Tuning a minibinder against an endospore appendage protein

The target is an endospore appendages core domain-containing protein from Bacillaceae.

Target sequence: MSSCNCSTTTLSCCPEKIFVQDQVCTPWQAVGDATAVTIPLFQNNINQNIIGTGFVKYEVGSATLPIQIVFLNSAGGTINTETVTLGSSLAFTIRRFDVIQAIIPIGADILFQGEFCITTRYSV

Starting binder sequence: SNKVRKVAEEVFEIYGQPRIKRKFRQMSENELREFIWDPLKESFGSVFTEREMRELFQRVLEGVKANQ

A model of the two together, with the target as the first chain:
Amino acid sequence: MSSCNCSTTTLSCCPEKIFVQDQVCTPWQAVGDATAVTIPLFQNNINQNIIGTGFVKYEVGSATLPIQIVFLNSAGGTINTETVTLGSSLAFTIRRFDVIQAIIPIGADILFQGEFCITTRYSV
Amino acid sequence: SNKVRKVAEEVFEIYGQPRIKRKFRQMSENELREFIWDPLKESFGSVFTEREMRELFQRVLEGVKANQ
């Protein structure tokens, strides 16, 4: 849908480049273990580069045990890692990513909970 | 540091749970060291410096060994 034809006999004109924007908000949770636990938050299943804007909230857990948010590219390489403490959130804008994960620290029987929201944007 | 000490105390309390203690008693010292280090690095490797991670590891390891 990238091409257009503006008719000289109408008031219509070529449409702008078409963008799709999707928002997903979902709770996340895990019970901690004697090892770190990885939770998938987002997976890009579209064969295009996307821009993501959103947040991760850490709402239930331990005040001394932060979580990590890891952003991965299509090759599985780490783009960035951010730390979130209990009661806080991470707001982010990121592009050219495929995966967002939360890493839950050692915390056997501790319930960790929060929220993840992302708005993705890409063109067609 | 005070942050490392607080984290070590919480991790040690987690490792003090009976089911985890039983698992540790079945391990050799080398297995124990690896079992403790890898999850600490994964959990806190981006939170603390290398020196802080070594301090964290030693505090947790000493606590676990003293409790055996």

Every structure here is a computed model of the two proteins together, and every binding outcome is a prediction from those models, not a measurement.

Binder Val11, in the first helix, has no consistent contact with the target. Does mutating Val11 to Glu give stronger predicted binding than the starting design?

Prediction: No, binding weakens greatly. The variant cannot be placed reliably on the target. Lost contacts do not explain this, but the position lies near the target's hydrophobic Ile106, where a charge may be costly to bury. The starting design remains the incumbent, the best so far and the base for the next mutation.

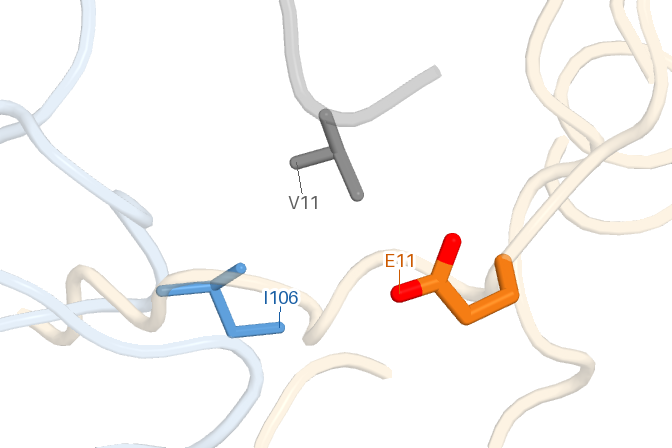
Val11 to Glu, overlaid on the incumbent's pose near target Ile106, with the old side chain gray, the new one orange and target residues blue. Only one of the repeated predictions is pictured each time, with dashes for its possible hydrogen bonds; only those that persist from model to model count as bonds in the text.

Leu40, in the binder's third helix, rests against target Ile106. Does Leu40 to Phe favor or disfavor binding?

Prediction: It strongly disfavors binding, and no convincing bound arrangement emerges. Both residues are hydrophobic, so the likely problem is shape: a broad, rigid ring may not fit where leucine does.

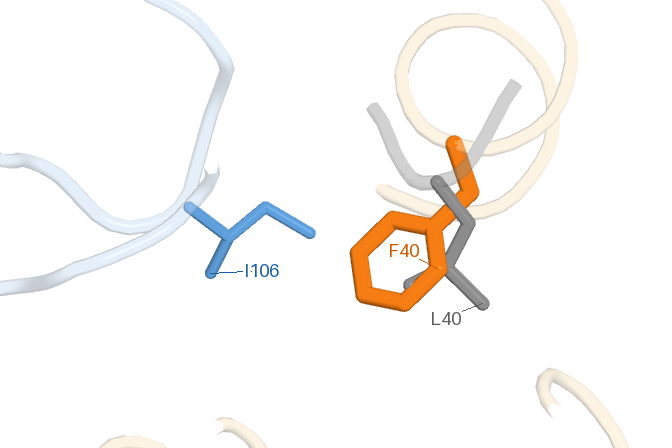
Leu40 to Phe, overlaid on the incumbent's pose beside target Ile106.

In the same helix, binder Phe44 lies against target Leu65 and Pro105. Does Phe44 to Arg improve complementarity at the interface?

Prediction: No, binding becomes much worse, and the binder's position is left uncertain. Leucine and proline side chains suit an aromatic partner but offer nothing to a charge, so arginine probably gives up hydrophobic contact without compensation.

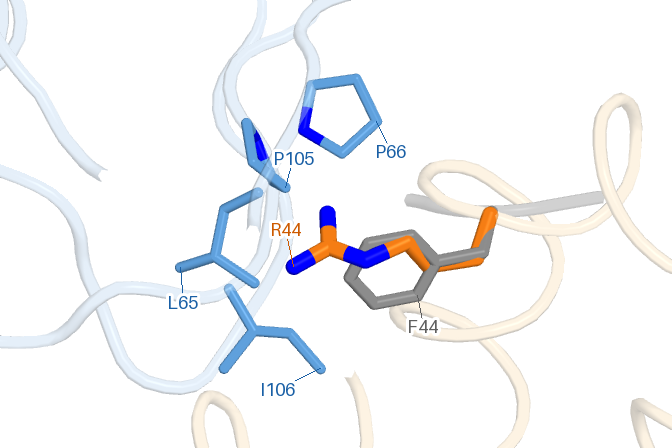
Phe44 to Arg, overlaid on the incumbent's pose with target Leu65, Pro66, Pro105 and Ile106.

Binder Phe35, also in the third helix, makes no lasting contact with the target. Is Phe35 to Lys tolerated without loss of predicted affinity?

Prediction: No, a great deal of affinity is lost, and the model finds no dependable way to dock the variant. There was no firm contact to lose, so the cause is unclear. The ring may help hold the binder's own helices together, a job for which lysine is poorly suited.

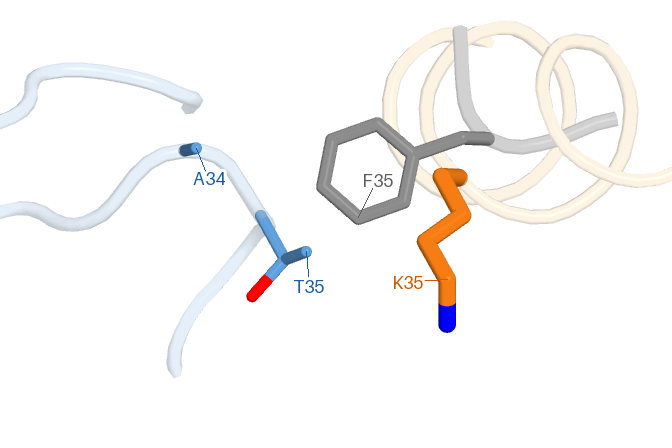
Phe35 to Lys, overlaid on the incumbent's pose near target Ala34 and Thr35.

Further along that helix, binder Ser46 forms a hydrogen bond with target Gln68. How would Ser46 to Gln change the binder's engagement with the target?

Prediction: It leaves engagement about the same, so the incumbent stays. The glutamine leans on target Gln68 and Thr81 without making the hydrogen bond. Its longer reach plausibly offsets that loss while keeping a polar group among polar neighbors.

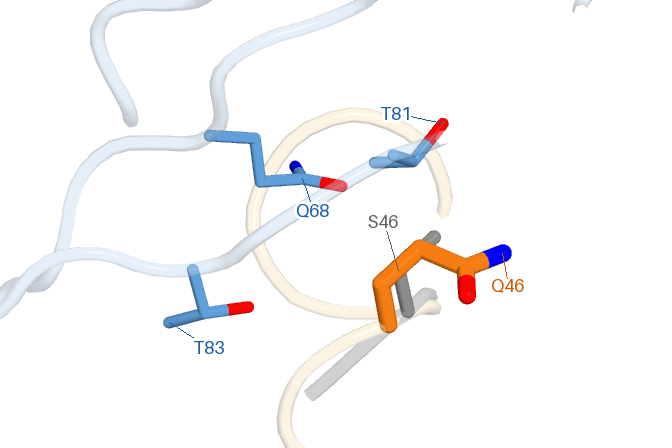
Ser46 to Gln, with target Gln68, Thr81 and Thr83.

The incumbent therefore still has its serine hydrogen-bonded to target Gln68. Does Ser46 to Leu bring about stronger predicted binding?

Prediction: No, binding weakens, and the modeled complex is too uncertain to read contacts from. Glutamine gave up the same hydrogen bond at no apparent cost, so the trouble more likely comes from setting a branched, nonpolar side chain against a polar patch.

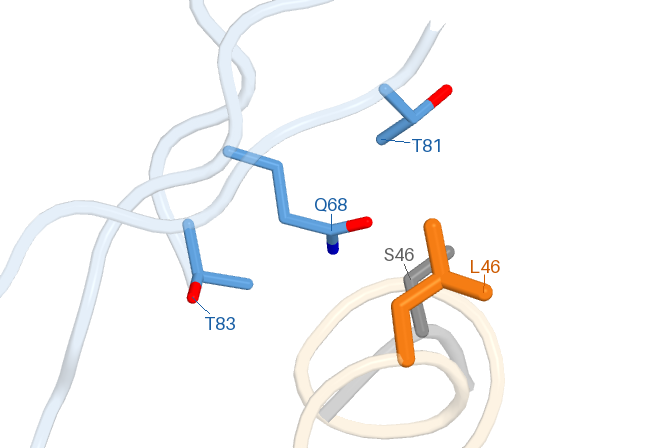
Ser46 to Leu, with target Gln68, Thr81 and Thr83.

Arg19, in the binder's second helix, makes a salt bridge with target Asp109. Does Arg19 to Asp favor or disfavor binding?

Prediction: It does neither, and the mutation is not kept. The salt bridge disappears, and the aspartate finds no regular partner on the target. This suggests that the bridge adds little, as is common for exposed ion pairs whose charges are nearly as comfortable in water.

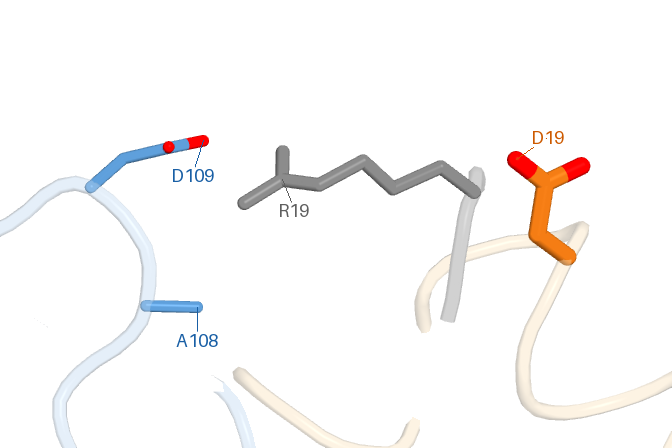
Arg19 to Asp, with target Ala108 and Asp109.

Back in the first helix, binder Ile14 nestles against target Ile106, Gly107, Ala108 and Ile110, where a loop runs into a strand. Does Ile14 to Tyr improve the fit between the two surfaces?

Prediction: No, binding worsens. The variant has no well-defined placement on the target. Isoleucine appears to match this contour closely, and tyrosine's long ring and polar tip may be more than it can accommodate.

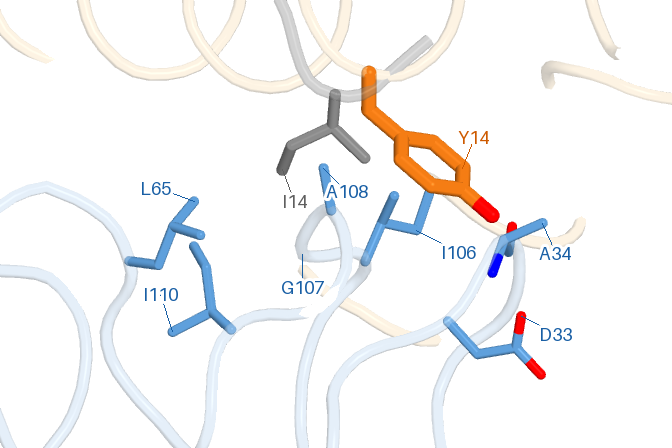
Ile14 to Tyr, with target residues including Leu65, Ile106, Gly107, Ala108 and Ile110.

Binder Arg19 remains paired with target Asp109 in the incumbent. Is Arg19 to Phe tolerated without loss of predicted affinity?

Prediction: No, affinity drops, and the model cannot settle on a trustworthy complex. The missing salt bridge is unlikely to be the whole cause, since aspartate removed it too. More plausibly, this position suits a water-friendly side chain of either charge better than a hydrophobic ring.

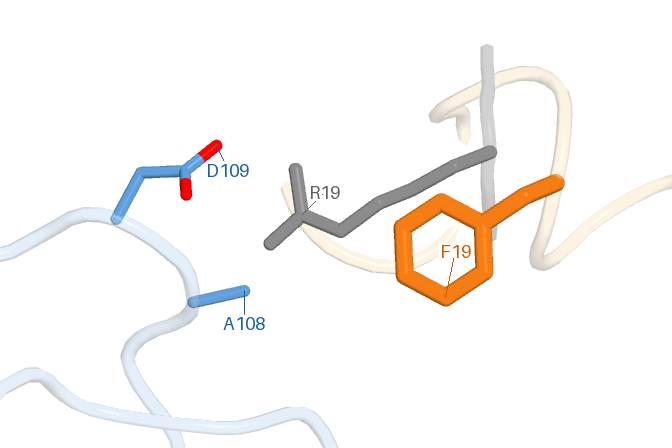
Arg19 to Phe, with target Ala108 and Asp109.

Gln17, in the loop between the binder's first two helices, hydrogen-bonds to the backbone of target Ala108. How would Gln17 to Lys change engagement with the target?

Prediction: It strengthens engagement greatly, and this variant becomes the incumbent. In place of the hydrogen bond, the lysine lies along target Ala108 and Asp109 and forms a salt bridge with the latter. Elsewhere, binder Val7 and Glu10 gain packing against target Thr64. Since the bridge from binder Arg19 seemed dispensable, the benefit may reflect better seating of the first helix as well as the new charge pair.

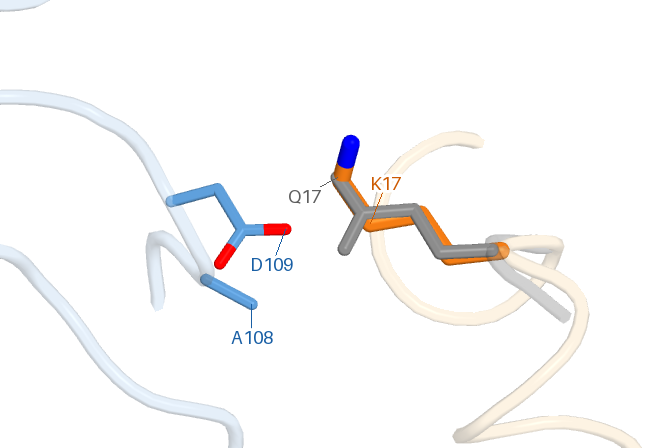
Gln17 to Lys, with target Ala108 and Asp109.

In that first helix, binder Glu10 hydrogen-bonds to target Ser62 and Thr64 while pressing against Thr64 and Leu65. Does Glu10 to Ile give stronger predicted binding than the new incumbent?

Prediction: No, binding weakens sharply. Isoleucine still touches target Thr64 and Leu65, but the hydrogen bonds are gone. Binder Tyr15 also loses its packing against target Ile106, as does binder Lys17 against target Ala108. The glutamate's hydrogen bonds probably position the helix in a way that nonpolar contact alone cannot.

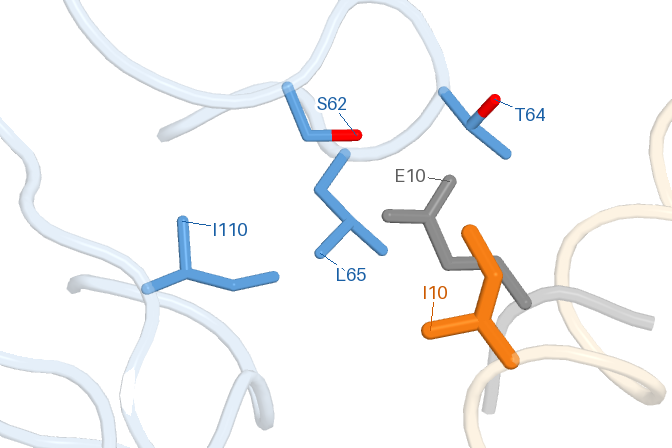
Glu10 to Ile, with target Ser62, Thr64, Leu65 and Ile110.

Binder Glu10 thus stays, along with its hydrogen bonds to target Ser62 and Thr64. Does Glu10 to Tyr favor or disfavor binding?

Prediction: It disfavors binding heavily, leaving no credible docked structure. Tyrosine can form hydrogen bonds, but a neutral hydroxyl on a bulky ring is probably a poor substitute for the charge and geometry of a carboxylate.

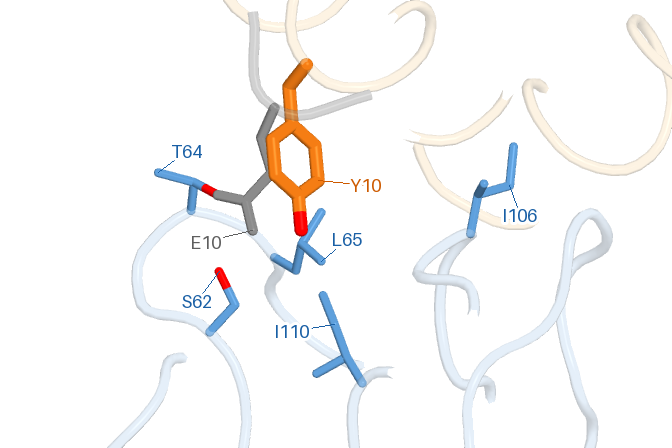
Glu10 to Tyr, with target Ser62, Thr64, Leu65, Ile106 and Ile110.

Phe12, also in the binder's first helix, has no persistent contact with the target. Does Phe12 to Ile make the binder a better match for the target?

Prediction: Yes, binding improves, and Ile12 joins Lys17 in the incumbent. The isoleucine does not engage the target either, so the contacts offer no explanation. One possibility is that it changes how the binder's helices pack together, helping to present the residues that do reach the target.

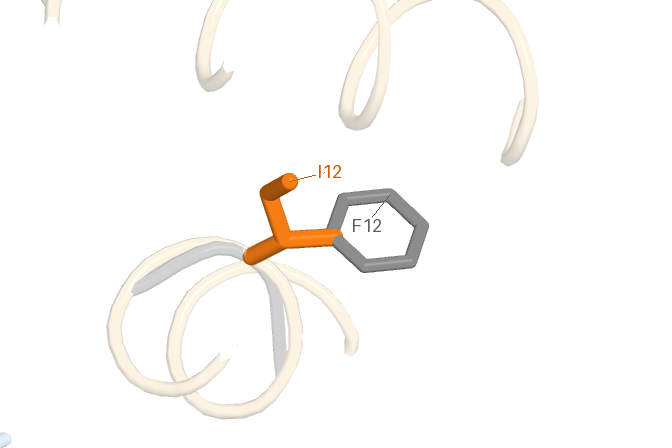
Phe12 to Ile, with no target residue close enough to be drawn.

In this incumbent, binder Ile14 sits against target Ile106, Gly107 and Ala108. Is Ile14 to Leu tolerated without loss of predicted affinity?

Prediction: No, affinity falls. Leucine keeps the contact with target Gly107 and reaches Ile110, but lets go of Ile106 and Ala108. The two side chains are the same size and differ in where they branch, which suggests, as tyrosine did, that this site selects for shape.

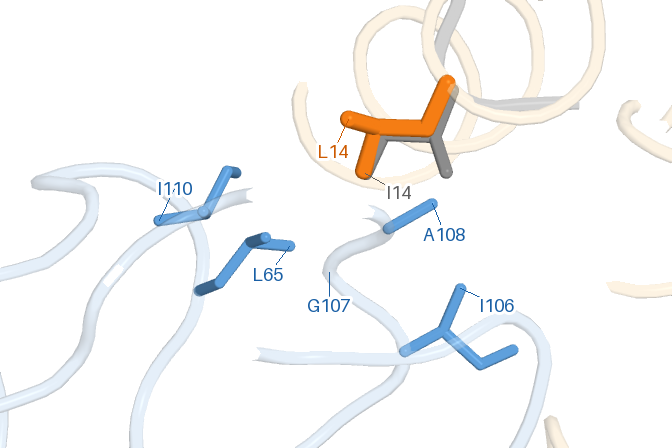
Ile14 to Leu, with target Leu65, Ile106, Gly107, Ala108 and Ile110.

Near the start of the first helix, binder Lys6 only grazes target Thr64. How would Lys6 to Ala change engagement with the target?

Prediction: It leaves engagement essentially unchanged, and the incumbent keeps its lysine. Alanine brushes target Thr64 just as lightly, so neither the length nor the charge of the lysine seems to matter much at this edge of the interface.

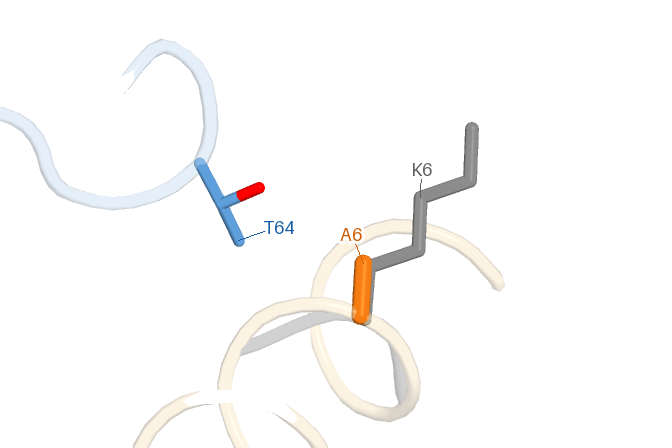
Lys6 to Ala, with target Thr64.

Pro39, within the binder's third helix, contacts target Thr35 and Ile106. Does Pro39 to Ala bring about stronger predicted binding than the incumbent's?

Prediction: Yes, stronger binding results, and the mutation is carried forward. Alanine keeps the same partners, while new packing appears along the helix: binder Phe35 against target Thr35, binder Ser43 against target Ile106, and binder Val47 against target Gln68. Proline lacks the backbone amide hydrogen that a helix uses for hydrogen bonding, so alanine probably allows a more regular helix that lies closer to the target.

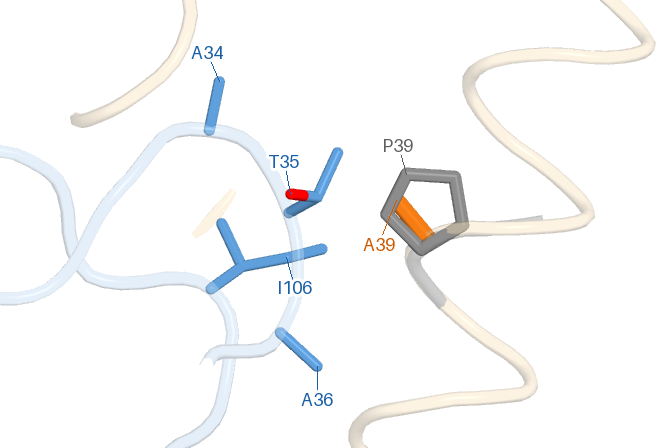
Pro39 to Ala, with target Ala34, Thr35, Ala36 and Ile106.

The best design overall combines Phe12 to Ile, Gln17 to Lys and Pro39 to Ala. It is predicted to bind far better than the starting design, and its interface is modeled with confidence.

Final binder sequence: SNKVRKVAEEVIEIYGKPRIKRKFRQMSENELREFIWDALKESFGSVFTEREMRELFQRVLEGVKANQ

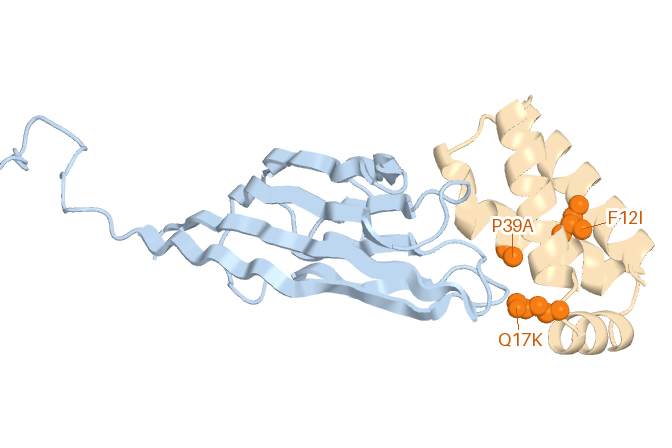
The whole final complex, with the target pale blue, the binder pale orange and the side chains that differ from the start shown as orange spheres.

For this target, the predictions favor a closely fitted hydrophobic surface around the loop residues Leu65, Pro105 and Ile106. In the final model, binder Val11, Ile14, Tyr15, Ala39, Leu40 and Ser43 surround target Ile106, while binder Phe44 covers target Leu65 and Pro105. Shape appears to count alongside hydrophobicity: isoleucine is preferred to leucine or tyrosine at binder position 14, and leucine to phenylalanine at 40.

Around that center, the predictions favor well-placed polar groups. Binder position 10 does best with glutamate, hydrogen-bonded to target Ser62 and Thr64, and position 17 with lysine, paired with target Asp109. Other binder positions allow some choice: serine or glutamine at 46, arginine or aspartate at 19, and lysine or alanine at 6. Isoleucine at 12 and alanine at 39 are also favored, possibly through their effects on the binder's own structure.

The predictions argue against glutamate at binder position 11, positive charges in place of the phenylalanines at 35 and 44, and proline at 39. They also disfavor aromatic rings at 10, 14, 19 and 40, and branched hydrophobic side chains at 10 and 46, where the target offers polar partners.